Contacts of a 94-residue minibinder with calmodulin-like protein 3, followed through successive mutations

The target is calmodulin-like protein 3, a calcium-binding EF-hand protein closely related to calmodulin. The chain modelled here may be one domain of it. The structures and the binding outcomes below are both computed from modelled complexes; nothing has been measured.

Target sequence: MANQLTEEQIAEFKEAFSLFDKDGDGCITTQELGTVMRSLGQNPTEAELQDMVNEIDKDGNGTVDFPEFLTMMSRKMKDTDSEEEIREAFRVFDKDGNGFVSAAELRHVMTRLGEKLSDEEVDEMIQAADTDGDGQVNYEEFVHMLVSK

Starting design: MSKKEFRKELKEIKREIRELFRKLSEESGDPEFSGAAYFIFILMVKLVEKSPNKEKMLREIKEFKKELKKAKNKKEALKELVELWRKLMKIEKQ

Predicted starting complex, target first:
């Protein structure tokens, strides 16, 4: 499951790619990349698309061949799976289901994982992640950060 | 180090660390470990991105990656993660 795509997935990706490879030369434009991904049921953000283009289009020629596309899809599928794992783990912290993690909840999880942090250390971790200044970490913003910057 | 180089290195390190945590979760039979550990690591990354000491902190993250590769179980990995936090906070408070 880790880095391998199934033959069914590869065939699905090739079929979608081929719809945009109108000249049959094995390439699509980088502008078409988002459209191809959406046809496959993906919803990349603009930041994600820009990162993918920057990794592939080193020469600035504006095209992507199928091996490059397949490599990007393999990475994207892997990133999506990791995002879900983090959401599920975060739900363990957020027992109230309110979308926030408190210092007490973070301390409880760290203790469960087998490490003791001082109250000061836990507070510092929360403050580092706390974009709103309310003493809690909004996990939806945090999950979003994993796939952007 | 340029902004572009910093972002590229950090992105690759984040991918490598995430994969290492996933492997430890699979080996330990604790599927929630990878998400919890990565959540904590990303808190540290956010500190690094805001810090005037980016290069110093990035060097500590690179050393952490080396030690994480040696970790044989999730308990050792978590210990290294907490040590990284303490080192980063020491740098930030200087």
């Amino acid at each position: 499951m880790a880095n391998q795509l199934t033959e069914e997935q590869i065939a699905e990706f090739k079929e979608a790619f081929s719809l945009f490879d109108k000249d049959g030369d094995g390439c699509i434009t980088t502008q078409e990349l988002g459209t191809v991904m959406r046809s496959l049921g993906q919803n990349p953000t603009e930041a994600e698309l820009q990162d993918m283009v920057n990794e592939i289009d080193k020469d600035g020629n504006g095209t992507v061949d199928f091996p490059e596309f397949l490599t990007m899809m393999s990475r994207k599928m892997k990133d999506t799976d990791s995002e879900e794992e983090i959401r599920e783990a975060f739900r363990v912290f957020d027992k109230d289901g309110n979308g926030f993690v408190s210092a007490a909840e973070l301390r409880h999880v760290m203790t469960r994982l087998g490490e003791k942090l001082s109250d000061e250390e836990v507070d510092e971790m929360i403050q580092a992640a706390d974009t709103d200044g309310d003493g809690q970490v909004n996990y939806e913003e945090f999950v979003h950060m994993l796939v952007s910057k | 180090m340029s902004k572009k180089e910093f972002r590229k290195e950090l992105k690759e390190i984040k991918r490598e660390i995430r994969e290492l945590f996933r492997k430890l979760s699979e080996e330990s039979g604790d599927p929630e470990f990878s998400g919890a550990a990565y959540f904590i690591f990303i808190l540290m990354v956010k500190l690094v991105e805001k810090s005037p000491n980016k290069e110093k902190m990035l060097r500590e993250i690179k050393e952490f990656k080396k030690e994480l590769k040696k970790a044989k179980n999730k308990k050792e990995a978590l210990k290294e993660l907490v040590e990284l936090w303490r080192k980063l906070m020491k740098i930030e408070k200087q």

The starting design is a helical minibinder that meets the target through its helices 1, 2 and 4. Helix 2 supplies most of the nonpolar contact. Its Tyr38, Phe39, Ile42 and Leu43 lie against target residues that include Ile86, Phe90, Phe93, Met125, Phe142 and Leu146. Helix 1 is rich in basic residues: Lys11, Arg18 and Arg22 form salt bridges with target Asp51, Asp79 and Glu85. In helix 4, Leu78 and Trp85 add nonpolar contact, while Arg86 and Lys93 pair with target Glu121 and with Glu120 and Glu124. Asp30 and Glu32 of the binder reverse the pattern, both pairing with target Arg112. Each variant below is compared with the best design so far, called the parent, which at the outset is this starting design.

The first variant carries p.Glu83Arg/p.Trp85Phe, both in helix 4. Glu83 has no steady contact with the target, whereas Trp85 lies against target Glu124 and Met125. Once p.Glu83Arg/p.Trp85Phe is made, the interaction with the target is predicted to be strengthened. Phe85 keeps the contact with Met125 but not the one with Glu124, and Arg83 still finds no steady partner. Elsewhere, Lys14 gains a hydrogen bond to the backbone of target Met145, and the salt bridge from Asp30 to Arg112 is lost. A smaller aromatic ring may be enough beside Met125, though the two mutations are not separated. This variant becomes the parent.

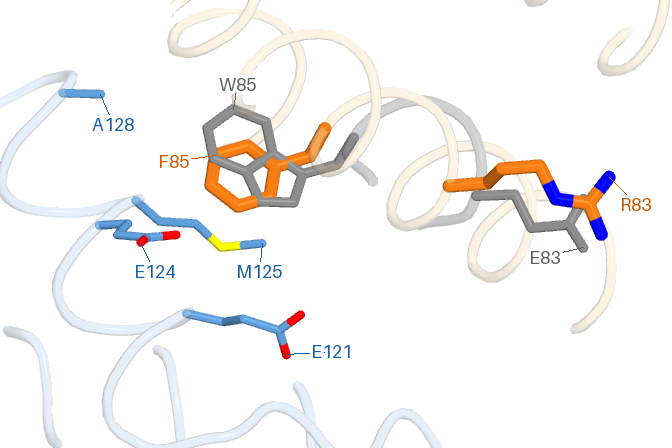
Close-up of p.Trp85Phe and p.Glu83Arg near target Glu121, Glu124, Met125 and Ala128, with the old side chains gray, the new ones orange and the target residues blue. Throughout, dashed lines are the polar contacts of just the one model drawn; the text follows the consensus of the predictions, so the two can differ.

The next variant carries p.Lys46Arg/p.Arg86Leu. Lys46, in helix 2, lies along target Ala129, Phe142 and Met145; Arg86, in helix 4, forms a salt bridge with target Glu121. Predicted consequence of p.Lys46Arg/p.Arg86Leu: weakened binding. The variant's modelled placement is too uncertain for its new contacts to be read. A likely contributor is that leucine has no charge with which to answer Glu121, but the mutation at Lys46 may also matter. The parent is unchanged.

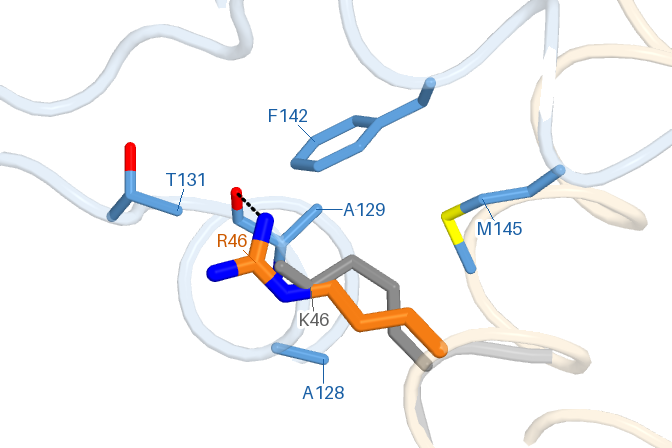
Close-up of p.Lys46Arg near target Ala128, Ala129, Thr131, Phe142 and Met145.

Position 86 changes again in p.Val45Trp/p.Arg86Lys. Val45, in helix 2, touches target Met145, and Arg86 holds its salt bridge with target Glu121. With p.Val45Trp/p.Arg86Lys, the affinity of the binder for the target is predicted to fall. Again the model gives no dependable view of the new contacts. Lysine keeps the positive charge, so loss of charge cannot be the explanation here; the much larger tryptophan may crowd the surface near Met145. The pair leaves the two effects unresolved, and the parent stays in place.

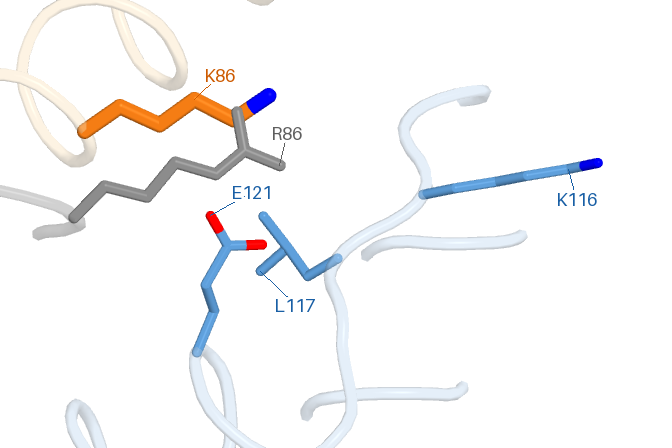
Close-up of p.Arg86Lys near target Lys116, Leu117 and Glu121.

The variant p.Arg18Lys/p.Pro31Glu alters helix 1 and the start of helix 2. Arg18 lies against target Ile86, Leu146 and Val147 and hydrogen-bonds to the backbone of Leu146, while Pro31 rests on target Val92. Once p.Arg18Lys/p.Pro31Glu is made, the interaction with the target is predicted to be severely undermined. No contacts can be assigned to the new residues with confidence. Glutamate would place a negative charge beside nonpolar Val92, which is one possible reason, but the share due to Arg18 is unknown. The parent is retained.

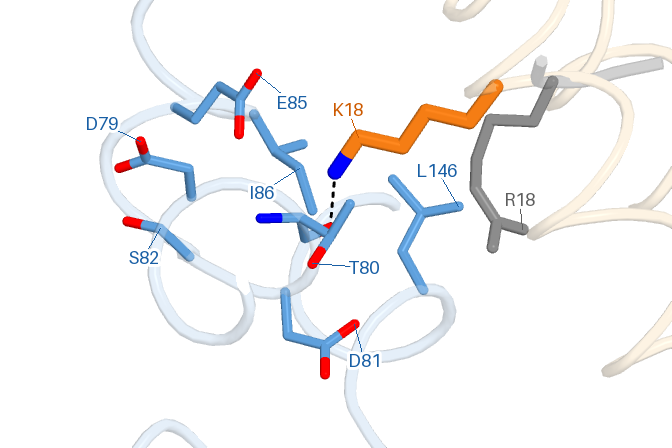
Close-up of p.Arg18Lys near target Asp79, Thr80, Asp81, Ser82, Glu85, Ile86 and Leu146.

Two helix 2 positions change in p.Ser34Gly/p.Ile40Met. Ser34 makes only slight contact with target Ala89, and Ile40 sits against target Met110 and Met125. Predicted consequence of p.Ser34Gly/p.Ile40Met: greatly weakened binding. The modelled complex is not settled enough to show what Gly34 and Met40 touch. Since methionine is nonpolar like isoleucine, and Ser34 contributes little contact to begin with, the parent's contacts do not explain so large a loss. The parent does not change.

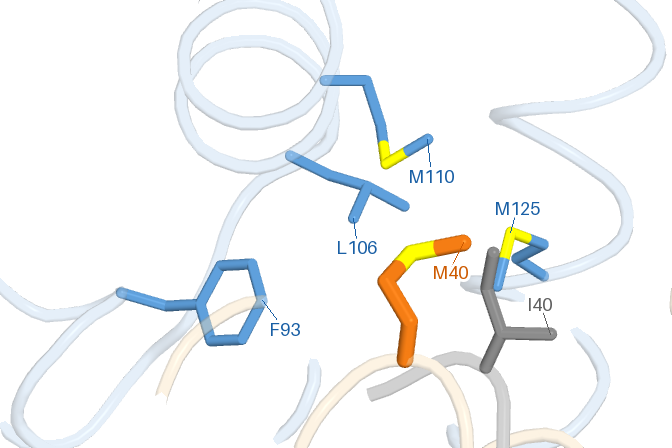
Close-up of p.Ile40Met near target Phe93, Leu106, Met110 and Met125.

Helix 1 is the site of p.Lys11Gln/p.Arg18Ile. Lys11 lightly touches target Ser148 and Lys149; Arg18 lies against target Ile86, Leu146 and Val147 and hydrogen-bonds to the backbone of Leu146. With p.Lys11Gln/p.Arg18Ile, the affinity of the binder for the target is predicted to fall sharply. The new contacts cannot be read reliably. Isoleucine suits nonpolar neighbors but has no polar group to replace the hydrogen bond to Leu146, which may account for part of the loss. The glutamine may contribute too. The parent carries on unaltered.

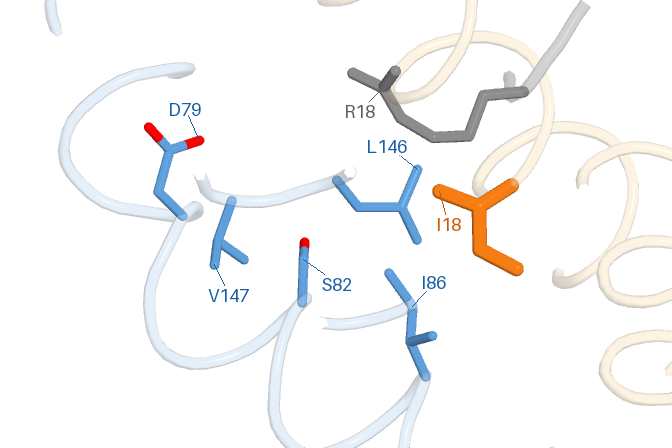
Close-up of p.Arg18Ile near target Asp79, Ser82, Ile86, Leu146 and Val147.

A single mutation follows, p.Phe41Leu, in helix 2. Phe41 lies against target Leu146. Once p.Phe41Leu is made, the interaction with the target is predicted to be strengthened. Leu41 still meets Leu146; nearby, Phe39 gains contact with target Met125 while Ile40 loses contact with Met110. The smaller nonpolar side chain appears sufficient at this position, although one contact gained and one lost do not fully explain the improvement. Because the mutation stands alone, the effect is its own, and the variant becomes the parent.

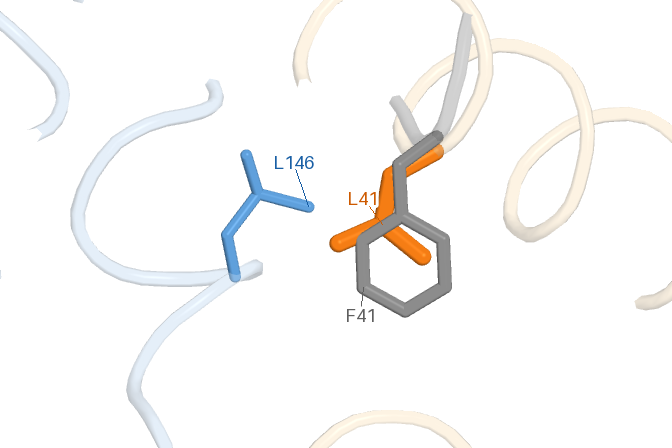
Close-up of p.Phe41Leu near target Leu146.

The variant p.Glu26Arg/p.Ile42Ala changes helix 1 and helix 2. Glu26 has no steady contact with the target, while Ile42 lies against target Phe90, Phe142, Met145 and Leu146. Predicted consequence of p.Glu26Arg/p.Ile42Ala: strengthened binding. Arg26 now brushes target Glu85, and Ala42 keeps Phe142 and Leu146 but gives up Phe90 and Met145. Phe39 gains Phe93 and Phe142 while losing Met125, Lys46 gains a hydrogen bond to Thr131, and Pro31 and Glu32 lose contact with Val92. Exchanging a negative for a positive charge near Glu85 is a plausible benefit, though the pair cannot be divided. This variant is the new parent.

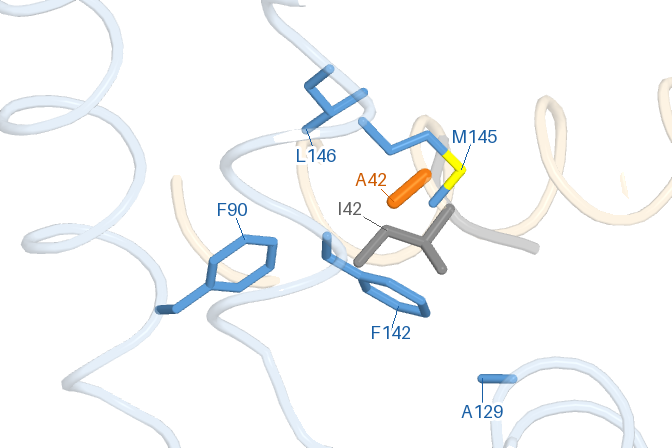
Close-up of p.Ile42Ala near target Phe90, Ala129, Phe142, Met145 and Leu146.

Three mutations come together in p.Arg22Leu/p.Tyr38Phe/p.Ile40Glu. Arg22, in helix 1, has a salt bridge with target Glu85 and a hydrogen bond to Ser82. In helix 2, Tyr38 lies against target Ile86, Ala89, Phe90 and Leu146, and Ile40 against Met125. With p.Arg22Leu/p.Tyr38Phe/p.Ile40Glu, the affinity of the binder for the target is predicted to rise. Leu22 still touches Glu85, without the salt bridge; Phe38 keeps all four of tyrosine's neighbors, and Glu40 remains against Met125. Phenylalanine, lacking the hydroxyl, may suit that nonpolar group better, but the contacts do not explain the overall gain. The variant becomes the parent.

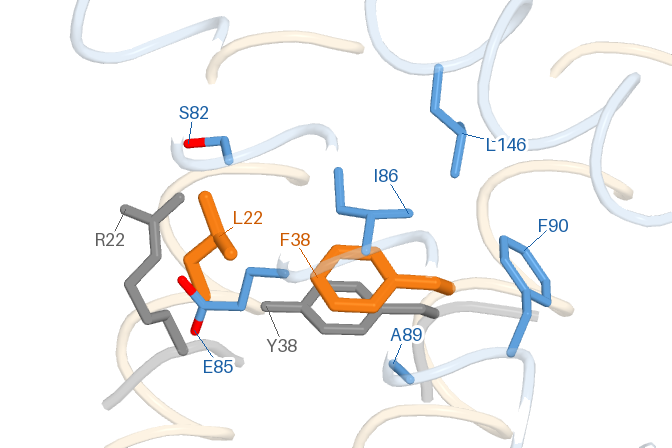
Close-up of p.Tyr38Phe and p.Arg22Leu near target Ser82, Glu85, Ile86, Ala89, Phe90 and Leu146.

The variant p.Lys11Val/p.Arg26Ile/p.Leu41Phe alters two helix 1 positions and one in helix 2. Lys11 pairs with target Glu55 and lies against Lys149, Arg26 pairs with target Glu85, and Leu41 touches target Leu146. Once p.Lys11Val/p.Arg26Ile/p.Leu41Phe is made, the interaction with the target is predicted to be severely undermined. The new side chains have no trustworthy placement. Two positive charges that face acidic residues are removed, a reasonable suspect, but the return of phenylalanine at position 41 may also contribute. The parent remains.

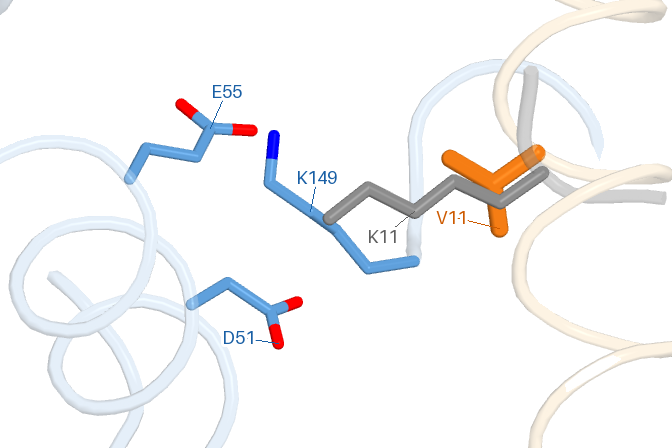
Close-up of p.Lys11Val near target Asp51, Glu55 and Lys149, with the variant laid onto the earlier design's pose.

Nonpolar contacts are altered in p.Phe33Tyr/p.Phe38Val/p.Leu78Ile. In helix 2, Phe33 lightly touches target Leu113 and Phe38 meets target Ile86, Ala89, Phe90 and Leu146; in helix 4, Leu78 lies against target Met110, Leu113 and Glu115. Predicted consequence of p.Phe33Tyr/p.Phe38Val/p.Leu78Ile: weakened binding. Tyr33 keeps its slight contact, Val38 loses Leu146, and Ile78 loses Met110. Glu32 also loses Leu113 and Lys46 loses Ala129, while Leu22 gains Ser82. The smaller valine probably fills less of the space that Phe38 occupied, though the three mutations are not separated. The parent is kept.

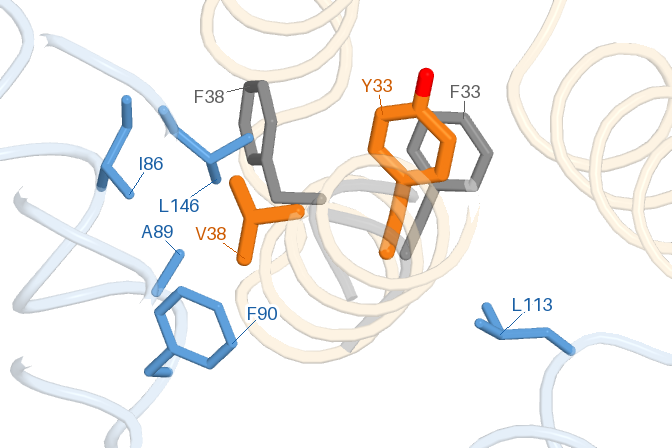
Close-up of p.Phe38Val and p.Phe33Tyr near target Ile86, Ala89, Phe90, Leu113 and Leu146.

The variant p.Asp30Leu/p.Arg86Ser changes a loop residue and a helix 4 residue. Asp30 is only marginally in contact with target Leu113, and Arg86 forms its salt bridge with target Glu121. With p.Asp30Leu/p.Arg86Ser, the affinity of the binder for the target is predicted to fall sharply. The replacements cannot be placed with any certainty. Serine is short and uncharged, so it cannot restore the salt bridge with Glu121; this may be part of the cause, with the effect of Leu30 unresolved. The parent is again unchanged.

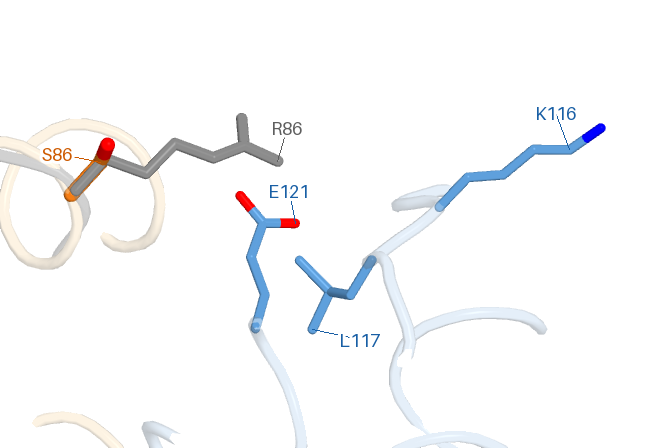
Close-up of p.Arg86Ser near target Lys116, Leu117 and Glu121, with the variant laid onto the earlier design's pose.

Neighboring residues of helix 2 change in p.Phe33Glu/p.Ser34Pro. Phe33 has slight contact with target Leu113, and Ser34 has slight contact with target Ala89. Once p.Phe33Glu/p.Ser34Pro is made, the interaction with the target is predicted to be severely undermined. The model does not settle on new contacts. Glutamate exchanges an aromatic ring for a negative charge near nonpolar Leu113, which may be unfavorable, but such light contacts hardly account for the size of the loss. The parent holds its place.

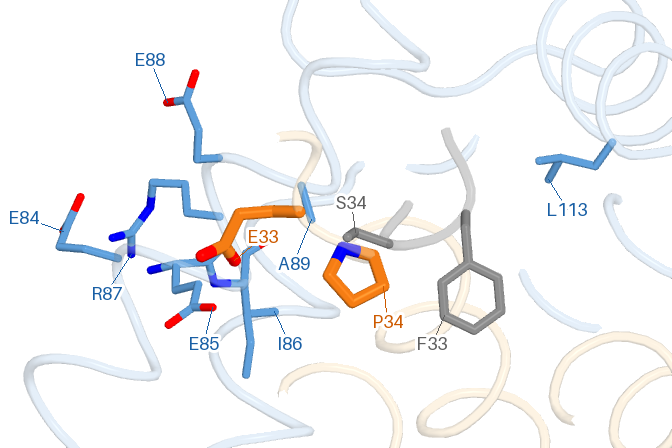
Close-up of p.Phe33Glu and p.Ser34Pro near target Glu84, Glu85, Ile86, Arg87, Glu88, Ala89 and Leu113, with the variant laid onto the earlier design's pose.

The variant p.Arg15Asn/p.Lys75Leu changes helix 1 and helix 4. Arg15 has no steady contact with the target, and Lys75 touches target Leu113 only lightly. Predicted consequence of p.Arg15Asn/p.Lys75Leu: strengthened binding. Asn15 lightly meets Leu146, Ser148 and Lys149, and Leu75 keeps its slight contact with Leu113. Lys11 gains a hydrogen bond to the backbone of Lys149, while Val82 loses Leu117. Removing a positive charge close to Lys149 may ease repulsion, though the contribution of Leu75 is not isolated. This variant becomes the parent.

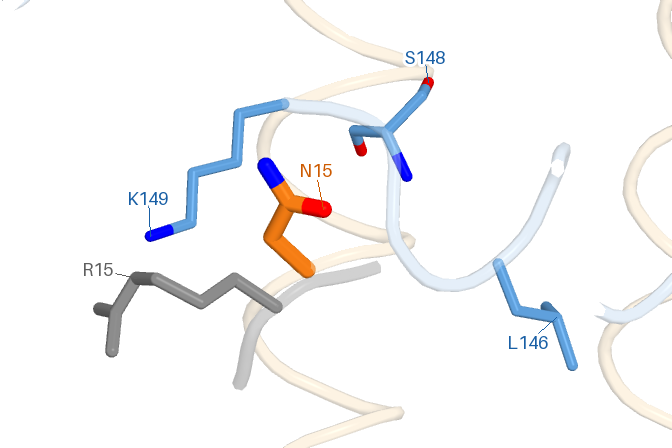
Close-up of p.Arg15Asn near target Leu146, Ser148 and Lys149.

The variant p.Phe39Met/p.Val82Lys changes helix 2 and helix 4. Phe39 touches target Phe90, Phe93, Val101, Leu106, Ala129 and Phe142; Val82 lies against target Glu115. With p.Phe39Met/p.Val82Lys, the affinity of the binder for the target is predicted to fall sharply. The new contacts are too poorly defined to describe. Methionine lacks the aromatic ring that meets so many nonpolar residues, a likely contributor, although Lys82 cannot be excluded. The parent stands.

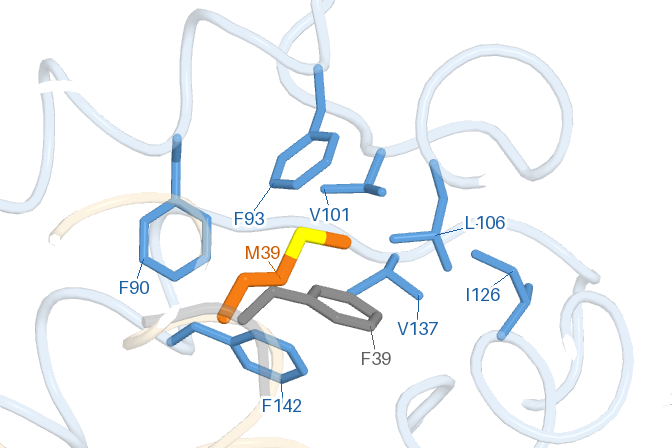
Close-up of p.Phe39Met near target Phe90, Phe93, Val101, Leu106, Ile126, Val137 and Phe142, with the variant laid onto the earlier design's pose.

The best design overall is therefore the variant carrying p.Arg15Asn/p.Lys75Leu on top of the earlier accepted mutations. Its binding is predicted to be far stronger than that of the starting design, and its modelled interface is confident.

Final design: MSKKEFRKELKEIKNEIRELFLKLSRESGDPEFSGAAFFELALMVKLVEKSPNKEKMLREIKEFKKELKKAKNKLEALKELVRLFRKLMKIEKQ

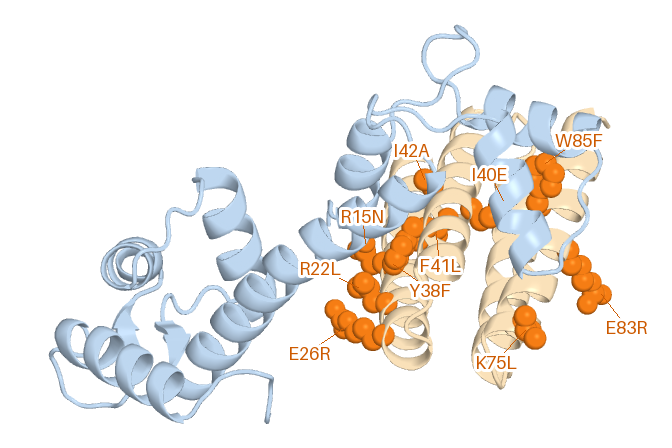
The whole final complex, with the target pale blue, the binder pale orange and the side chains that differ from the start shown as orange spheres.

Taken together, the predictions favor a binder whose helix 2 presents a nonpolar face to the target. Phe39 is its broadest contact, reaching Phe90, Phe93, Val101, Leu106, Ala129 and Phe142, and an aromatic side chain is the safer choice there. Phe38 serves Ile86, Ala89, Phe90 and Leu146, where valine appears too small. Bulk is not always favored: leucine is predicted to be better than phenylalanine at position 41, the one effect isolated here, and alanine at 42 and phenylalanine in place of tryptophan at 85 are accepted within improved combinations. Position 40 tolerates glutamate beside Met125, so it need not be nonpolar.

Around this face, the target's acidic residues favor basic partners: Arg26 for Glu85, Arg86 for Glu121 and Lys93 for Glu124. Arg86 is best left alone, since leucine, lysine and serine all accompany losses, each alongside another mutation. Arg18, which meets Ile86 and the backbone of Leu146, likewise has no successful replacement among lysine and isoleucine. Lys11 is also worth keeping near the end of the target chain. Positive charge is not needed everywhere, however, as leucine at 22 and asparagine at 15 both belong to improved variants. Glu32 suits the target's Arg112. The predictions advise against changing Ser34 to glycine or proline, or Phe33 to glutamate, although those effects, too, were seen only in combination.